The target is a DUF3791 domain-containing protein from Bacillota.

Target sequence: MHMKQMNRTNPVIMDYYDRKVIEMIMDKYGIPEFEAIDRFLSSQTHEWLEDRECGMYYFNEMAIFEMWEVEMITGDARNAPCLREDAE

Starting minibinder sequence: NKKKAKKKLEKAWNDFKEVVKEIIEKHGDSEEVQEQYEDAEGMFDYAMFANSASYFLTGANIIKLHMDYLIRKYLR

Co-folded model of the target and the binder:
Amino acid sequence: MHMKQMNRTNPVIMDYYDRKVIEMIMDKYGIPEFEAIDRFLSSQTHEWLEDRECGMYYFNEMAIFEMWEVEMITGDARNAPCLREDAE
Amino acid sequence: NKKKAKKKLEKAWNDFKEVVKEIIEKHGDSEEVQEQYEDAEGMFDYAMFANSASYFLTGANIIKLHMDYLIRKYLR
């Protein structure tokens, strides 16, 4: 807990993204809140967002939602266009 | 639309800095205040770099949440 807590995205920021992305999932796909919460919080996208070292908290909610959608379709959030633009 | 969003971000950032200044004057600096400041500053800097309405609005909204959190905890 000591060291891992310092590697987590600030809870203030996580609360923002969790709320916004879950709302977008419900709005677009019409699934119940319980299912939207479960699908997003258990996703690879969410795990990376919570990992402060990934730096995804600097994005915006539309980018995070897009990553989640790509993950649902392809099984891998790394195919999202926002990540492809850091093409080195 | 982009100009409006940028002004919202700049206002949120300036308001946040005033809150942090007041907290430091009344209670002194702390690790938690420094952490909130660094995250808010990073958000401001990244939004300014991205230079788009969507990032300006996200940054403004998140910085306001950092400010509200600190107000509730230190200024009530």

None of these binders has been made or tested; all structures and binding effects are predictions.

What does G42L do in the binder's second helix, where Gly42 only grazes the target's Tyr58? The calculation strongly favors this candidate, which becomes the parent. Leu42 rests against the target's Tyr57, probably supplying nonpolar surface that glycine lacks. Its neighbors adjust too: binder Tyr46 reaches Tyr57, Asp39 packs against Asn10, and Met43 trades Tyr58 for Ile13, which binder Ile62 lets go.

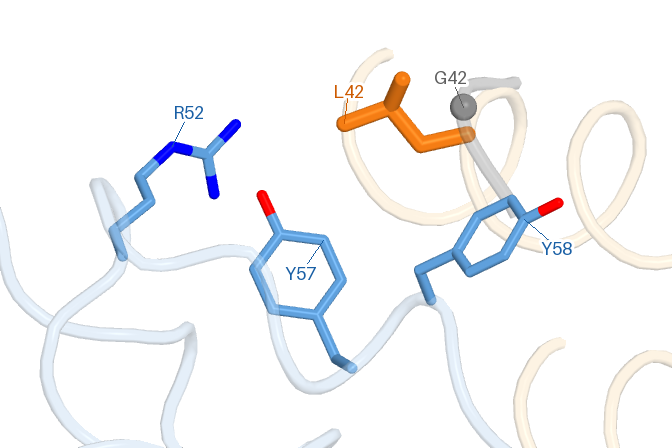
G42L beside the target's Arg52, Tyr57 and Tyr58, with the old side chain gray, the new one orange and target residues blue. Throughout, dashed lines are the polar contacts of just the one model drawn; the text follows the consensus of the predictions, so the two can differ.

How does M43I fare, given that the binder's Met43 lies against the target's Ile13 and Tyr57? It ranks far worse than the parent and is dropped. The model cannot place this binder reliably, so there are no contacts to explain why such a conservative swap costs so much in this parent.

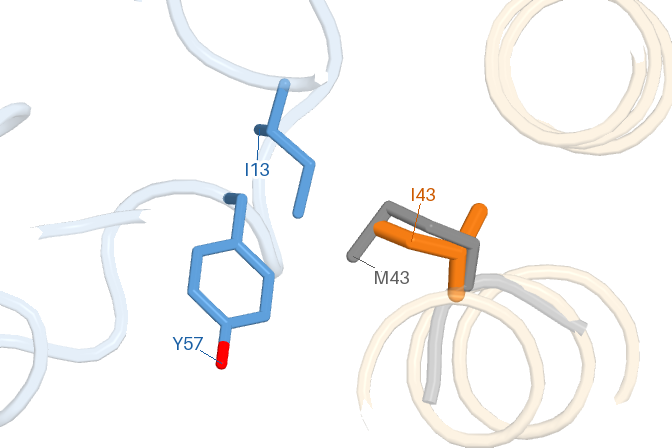
M43I with the target's Ile13 and Tyr57.

What about H66W in the third helix, where the binder's His66 touches the target's Val12 and Ile13? This is a much poorer predicted binder, and His66 stays. No dependable binding arrangement emerges. Tryptophan's double ring may be too large to sit against these aliphatic side chains.

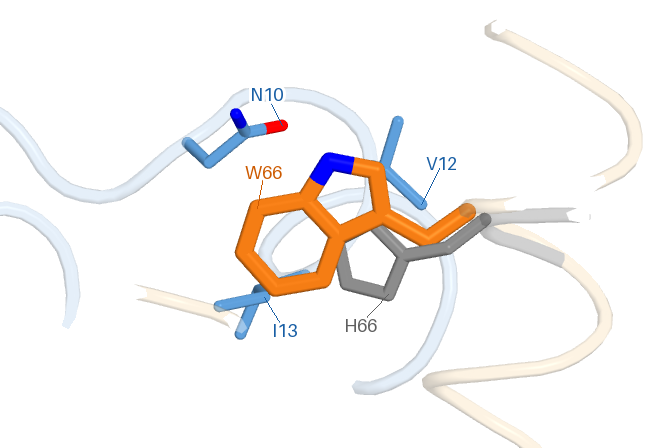
H66W with the target's Asn10, Val12 and Ile13.

What happens with M43F, which puts a ring where the binder's methionine meets the target's Ile13 and Tyr57? The calculation disfavors it, and the parent stands. Phe43 keeps both partners and adds the target's Tyr17, but binder Ile62 loses Tyr17 and Asp39 stops packing against Asn10. The ring seems to gain its contact at its neighbors' expense.

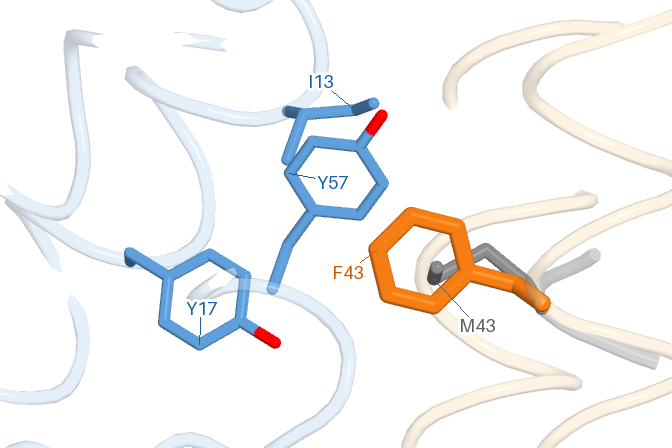
M43F with the target's Ile13, Tyr17 and Tyr57.

How does L42Q compare with the binder's Leu42, which leans on the target's Tyr57? It is predicted to diminish binding sharply, so leucine remains. The complex can no longer be modelled with confidence. Glutamine is roughly leucine's size, which suggests the trouble is its polar amide, a group that is costly to bury without hydrogen-bond partners.

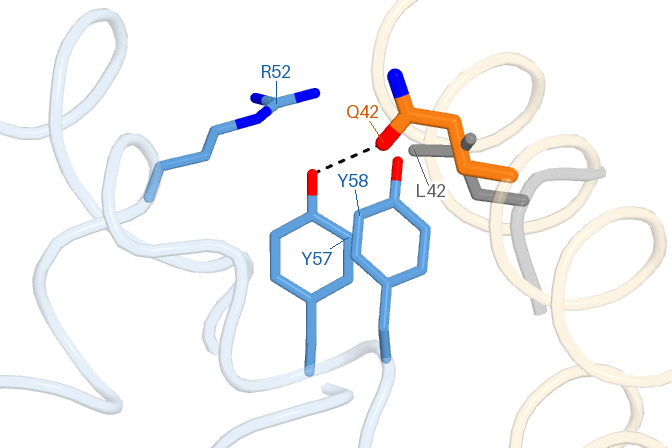
L42Q with the target's Arg52, Tyr57 and Tyr58.

What comes of K73E, a charge reversal at a third-helix binder lysine with no consistent target contact? The candidate ranks about level with the parent and is not kept. Glu73 finds no lasting partner either, so the charge here probably matters little to the interface.

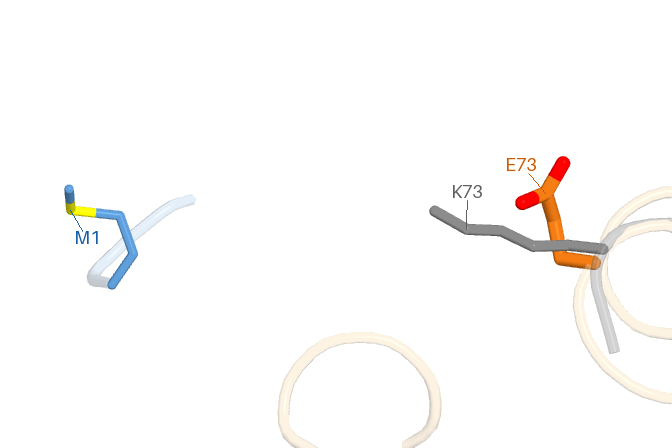
K73E with the target's Met1.

What if M43R puts arginine in place of the binder methionine that touches the target's Ile13 and Tyr57? The swap is expected to reduce affinity greatly and is discarded. The model offers no trustworthy placement. A likely cause is that a charged group would be shielded from water in a largely nonpolar pocket.

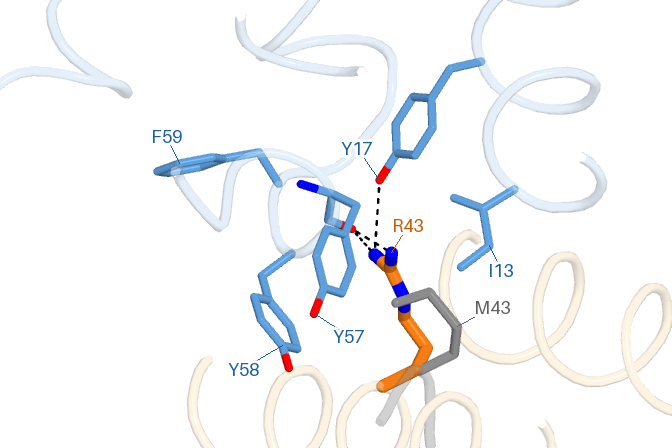
M43R with the target's Ile13, Tyr17, Tyr57, Tyr58 and Phe59.

Where does H66L rank, replacing the binder histidine that rests on the target's Val12 and Ile13? It ranks better and becomes the new parent, with Leu42 carried along. Leu66 touches the same residues, and its nonpolar side chain plausibly matches them better than a polar ring. Elsewhere, binder Gln36 gains a hydrogen bond to the target's Asn10. Binder Asp39 gives up packing against Asn10, but now packs against and hydrogen-bonds to the target's Tyr57.

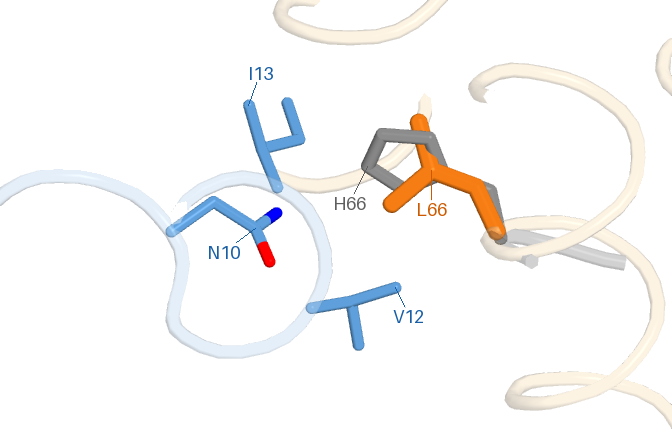
H66L with the target's Asn10, Val12 and Ile13.

What does L42G do now, returning glycine to the binder position that contacts the target's Tyr57? Predicted binding is essentially unchanged, and the parent keeps Leu42. Gly42 merely brushes the target's Tyr58, binder Met43 shifts from Ile13 to Tyr58, and Asp39 loses its hold on Tyr57. These losses do not explain the tie. Perhaps, with Leu66 present, the interface depends less on Leu42.

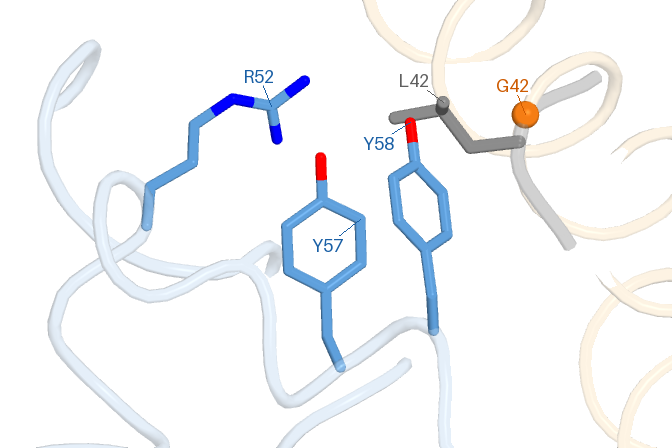
L42G with the target's Arg52, Tyr57 and Tyr58.

What is the effect of L65A, which trims the binder leucine lying against the target's Tyr16? The result is a poorer predicted binder, so Leu65 stays. Ala65 no longer reaches Tyr16 and makes only glancing contact with the target's Val12, while binder Asp39 loses its hydrogen bond to Tyr57. A methyl group is probably too short to cover the tyrosine ring.

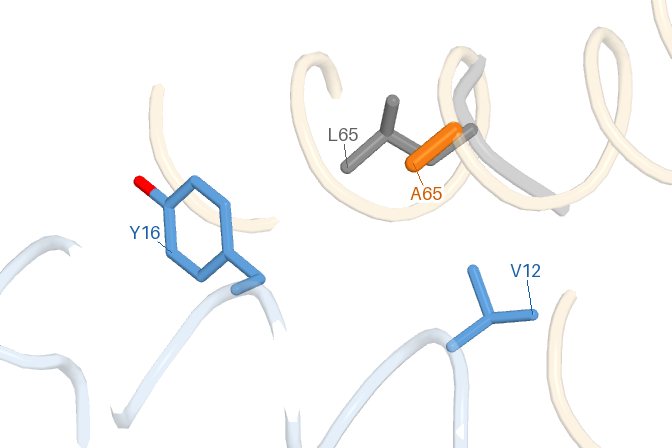
L65A with the target's Val12 and Tyr16.

How is L66Y received at the spot where the binder's Leu66 meets the target's Val12 and Ile13? The calculation heavily disfavors it, and the parent is unchanged. As with tryptophan, the binder's placement becomes uncertain. Taken together, the swaps here suggest room for histidine or leucine, but not for a larger aromatic side chain.

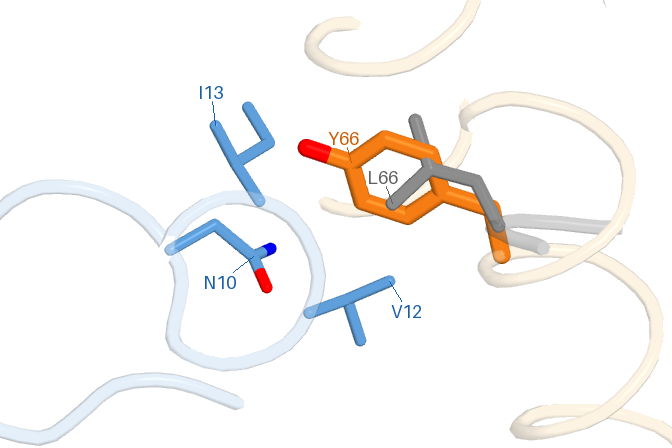
L66Y with the target's Asn10, Val12 and Ile13.

What follows from Y55R, early in the third helix, where the binder's Tyr55 packs against the target's loop residues Phe59 and Asn60? It is predicted to diminish binding and is set aside. Arg55 still touches Asn60 and hydrogen-bonds to the backbone of the target's Tyr57 and Tyr58, but the Phe59 contact is gone. The new bonds, which must compete with water, apparently do not make up for the lost aromatic packing.

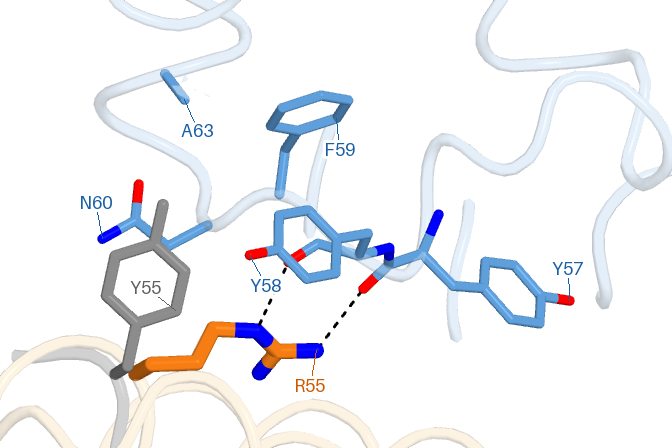
Y55R with the target's Tyr57, Tyr58, Phe59, Asn60 and Ala63.

And Q36L, at the second-helix binder glutamine that hydrogen-bonds to the target's Asn10? This candidate ranks far worse, so Gln36 remains. Leu36 touches Asn10 but cannot hydrogen-bond to it. Binder Asp39 also loses its bond to Asn10, and Met43 loses the target's Ile13. A new salt bridge from binder Glu38 to the target's Arg52 evidently does not compensate, suggesting that Asn10 needs its polar partners.

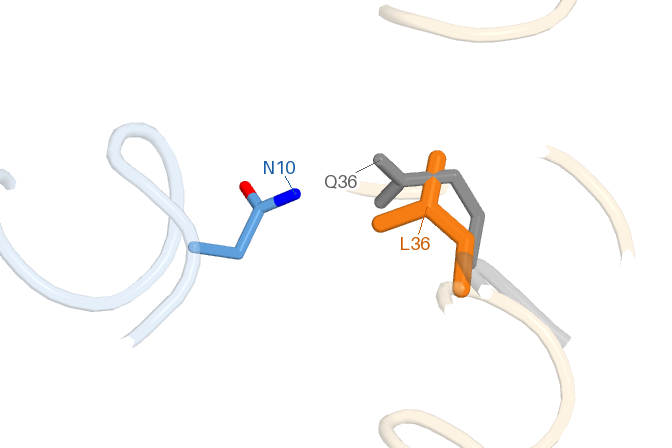
Q36L with the target's Asn10.

How does Q36R do in place of that same binder glutamine and its hydrogen bond to the target's Asn10? It is expected to reduce affinity substantially and is not adopted. Arg36 packs against Asn10 without bonding to it and brings a positive charge near the target's Arg52. Binder Asp39 loses its hydrogen bonds to the target's Asn10 and Tyr57, along with its packing against Tyr57. Repulsion may contribute, but both swaps at position 36 disrupt the bonding around Asn10, which is the likelier shared cause.

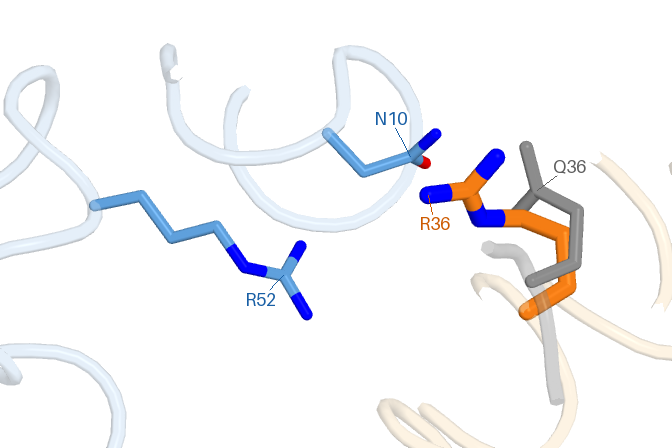
Q36R with the target's Asn10 and Arg52.

What does M43I do in the parent that carries Leu66, where binder Met43 still touches the target's Ile13 and Tyr57? This time the calculation is about neutral, and Met43 is retained. Ile43 keeps both contacts. The same swap ranked far worse alongside His66, so Leu66 may steady the interface enough to tolerate it. A swap's predicted effect can depend on the rest of the binder.

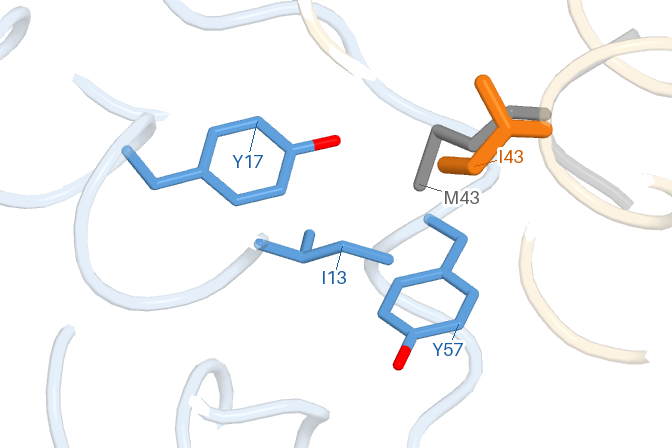
M43I with the target's Ile13, Tyr17 and Tyr57.

What about N61V, where the binder's Asn61 sits against the target's Tyr16 from the third helix? It ranks about the same, and the parent keeps asparagine. Val61 touches Tyr16 as well, so this position appears to accept a small side chain, whether polar or nonpolar.

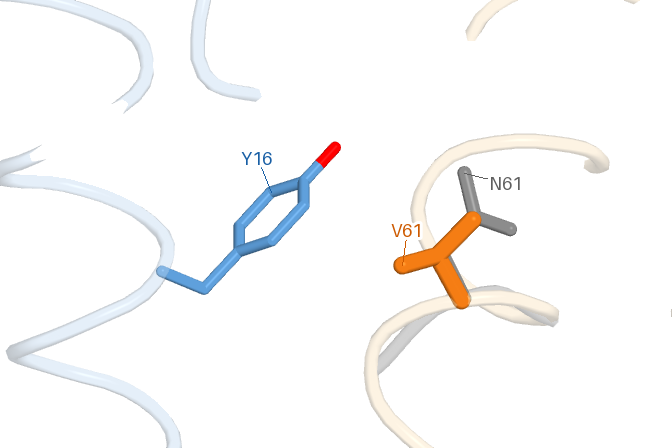
N61V with the target's Tyr16.

Which design comes out best overall? It is G42L+H66L, a far better predicted binder than the starting design, with a confidently modelled interface.

Its sequence: NKKKAKKKLEKAWNDFKEVVKEIIEKHGDSEEVQEQYEDAELMFDYAMFANSASYFLTGANIIKLLMDYLIRKYLR

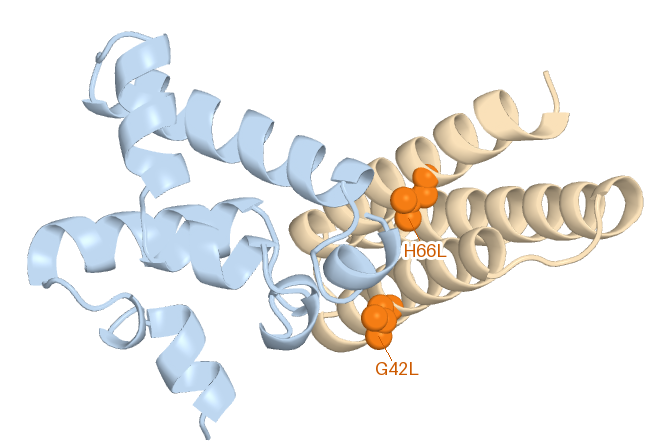
The whole final complex, with the target pale blue, the binder pale orange and the side chains that differ from the start as orange spheres.

What, then, does this target want from a binder? The predictions favor a mostly nonpolar face built from the binder's second and third helices. Leu66 suits the target's Val12 and Ile13, Leu65 covers Tyr16, and Tyr55 provides a ring for Phe59. Against the target's Tyr57, they favor Leu42 and Met43, though glycine at 42 or isoleucine at 43 does about as well once Leu66 is present. Binder positions 61 and 73 tolerate the swaps tried.

At the polar edge, the predictions favor binder Gln36 hydrogen-bonding to the target's Asn10, alongside Asp39, which bonds to Asn10 and Tyr57 and forms a salt bridge with Arg52. Asp39 was never swapped, so its importance is inferred from contacts alone. The same goes for binder Tyr46 and Phe49 against the target's Tyr58, Thr58 bonding to Glu61, Ile62 against Ile13, Tyr16 and Tyr17, and Tyr69 against Val12.

The predictions argue against large aromatics at binder position 66, phenylalanine or arginine at 43, glutamine at 42, alanine at 65, arginine at 55, and leucine or arginine at 36. They favor side chains that match the size and polarity of their patch of target while leaving their neighbors' contacts intact.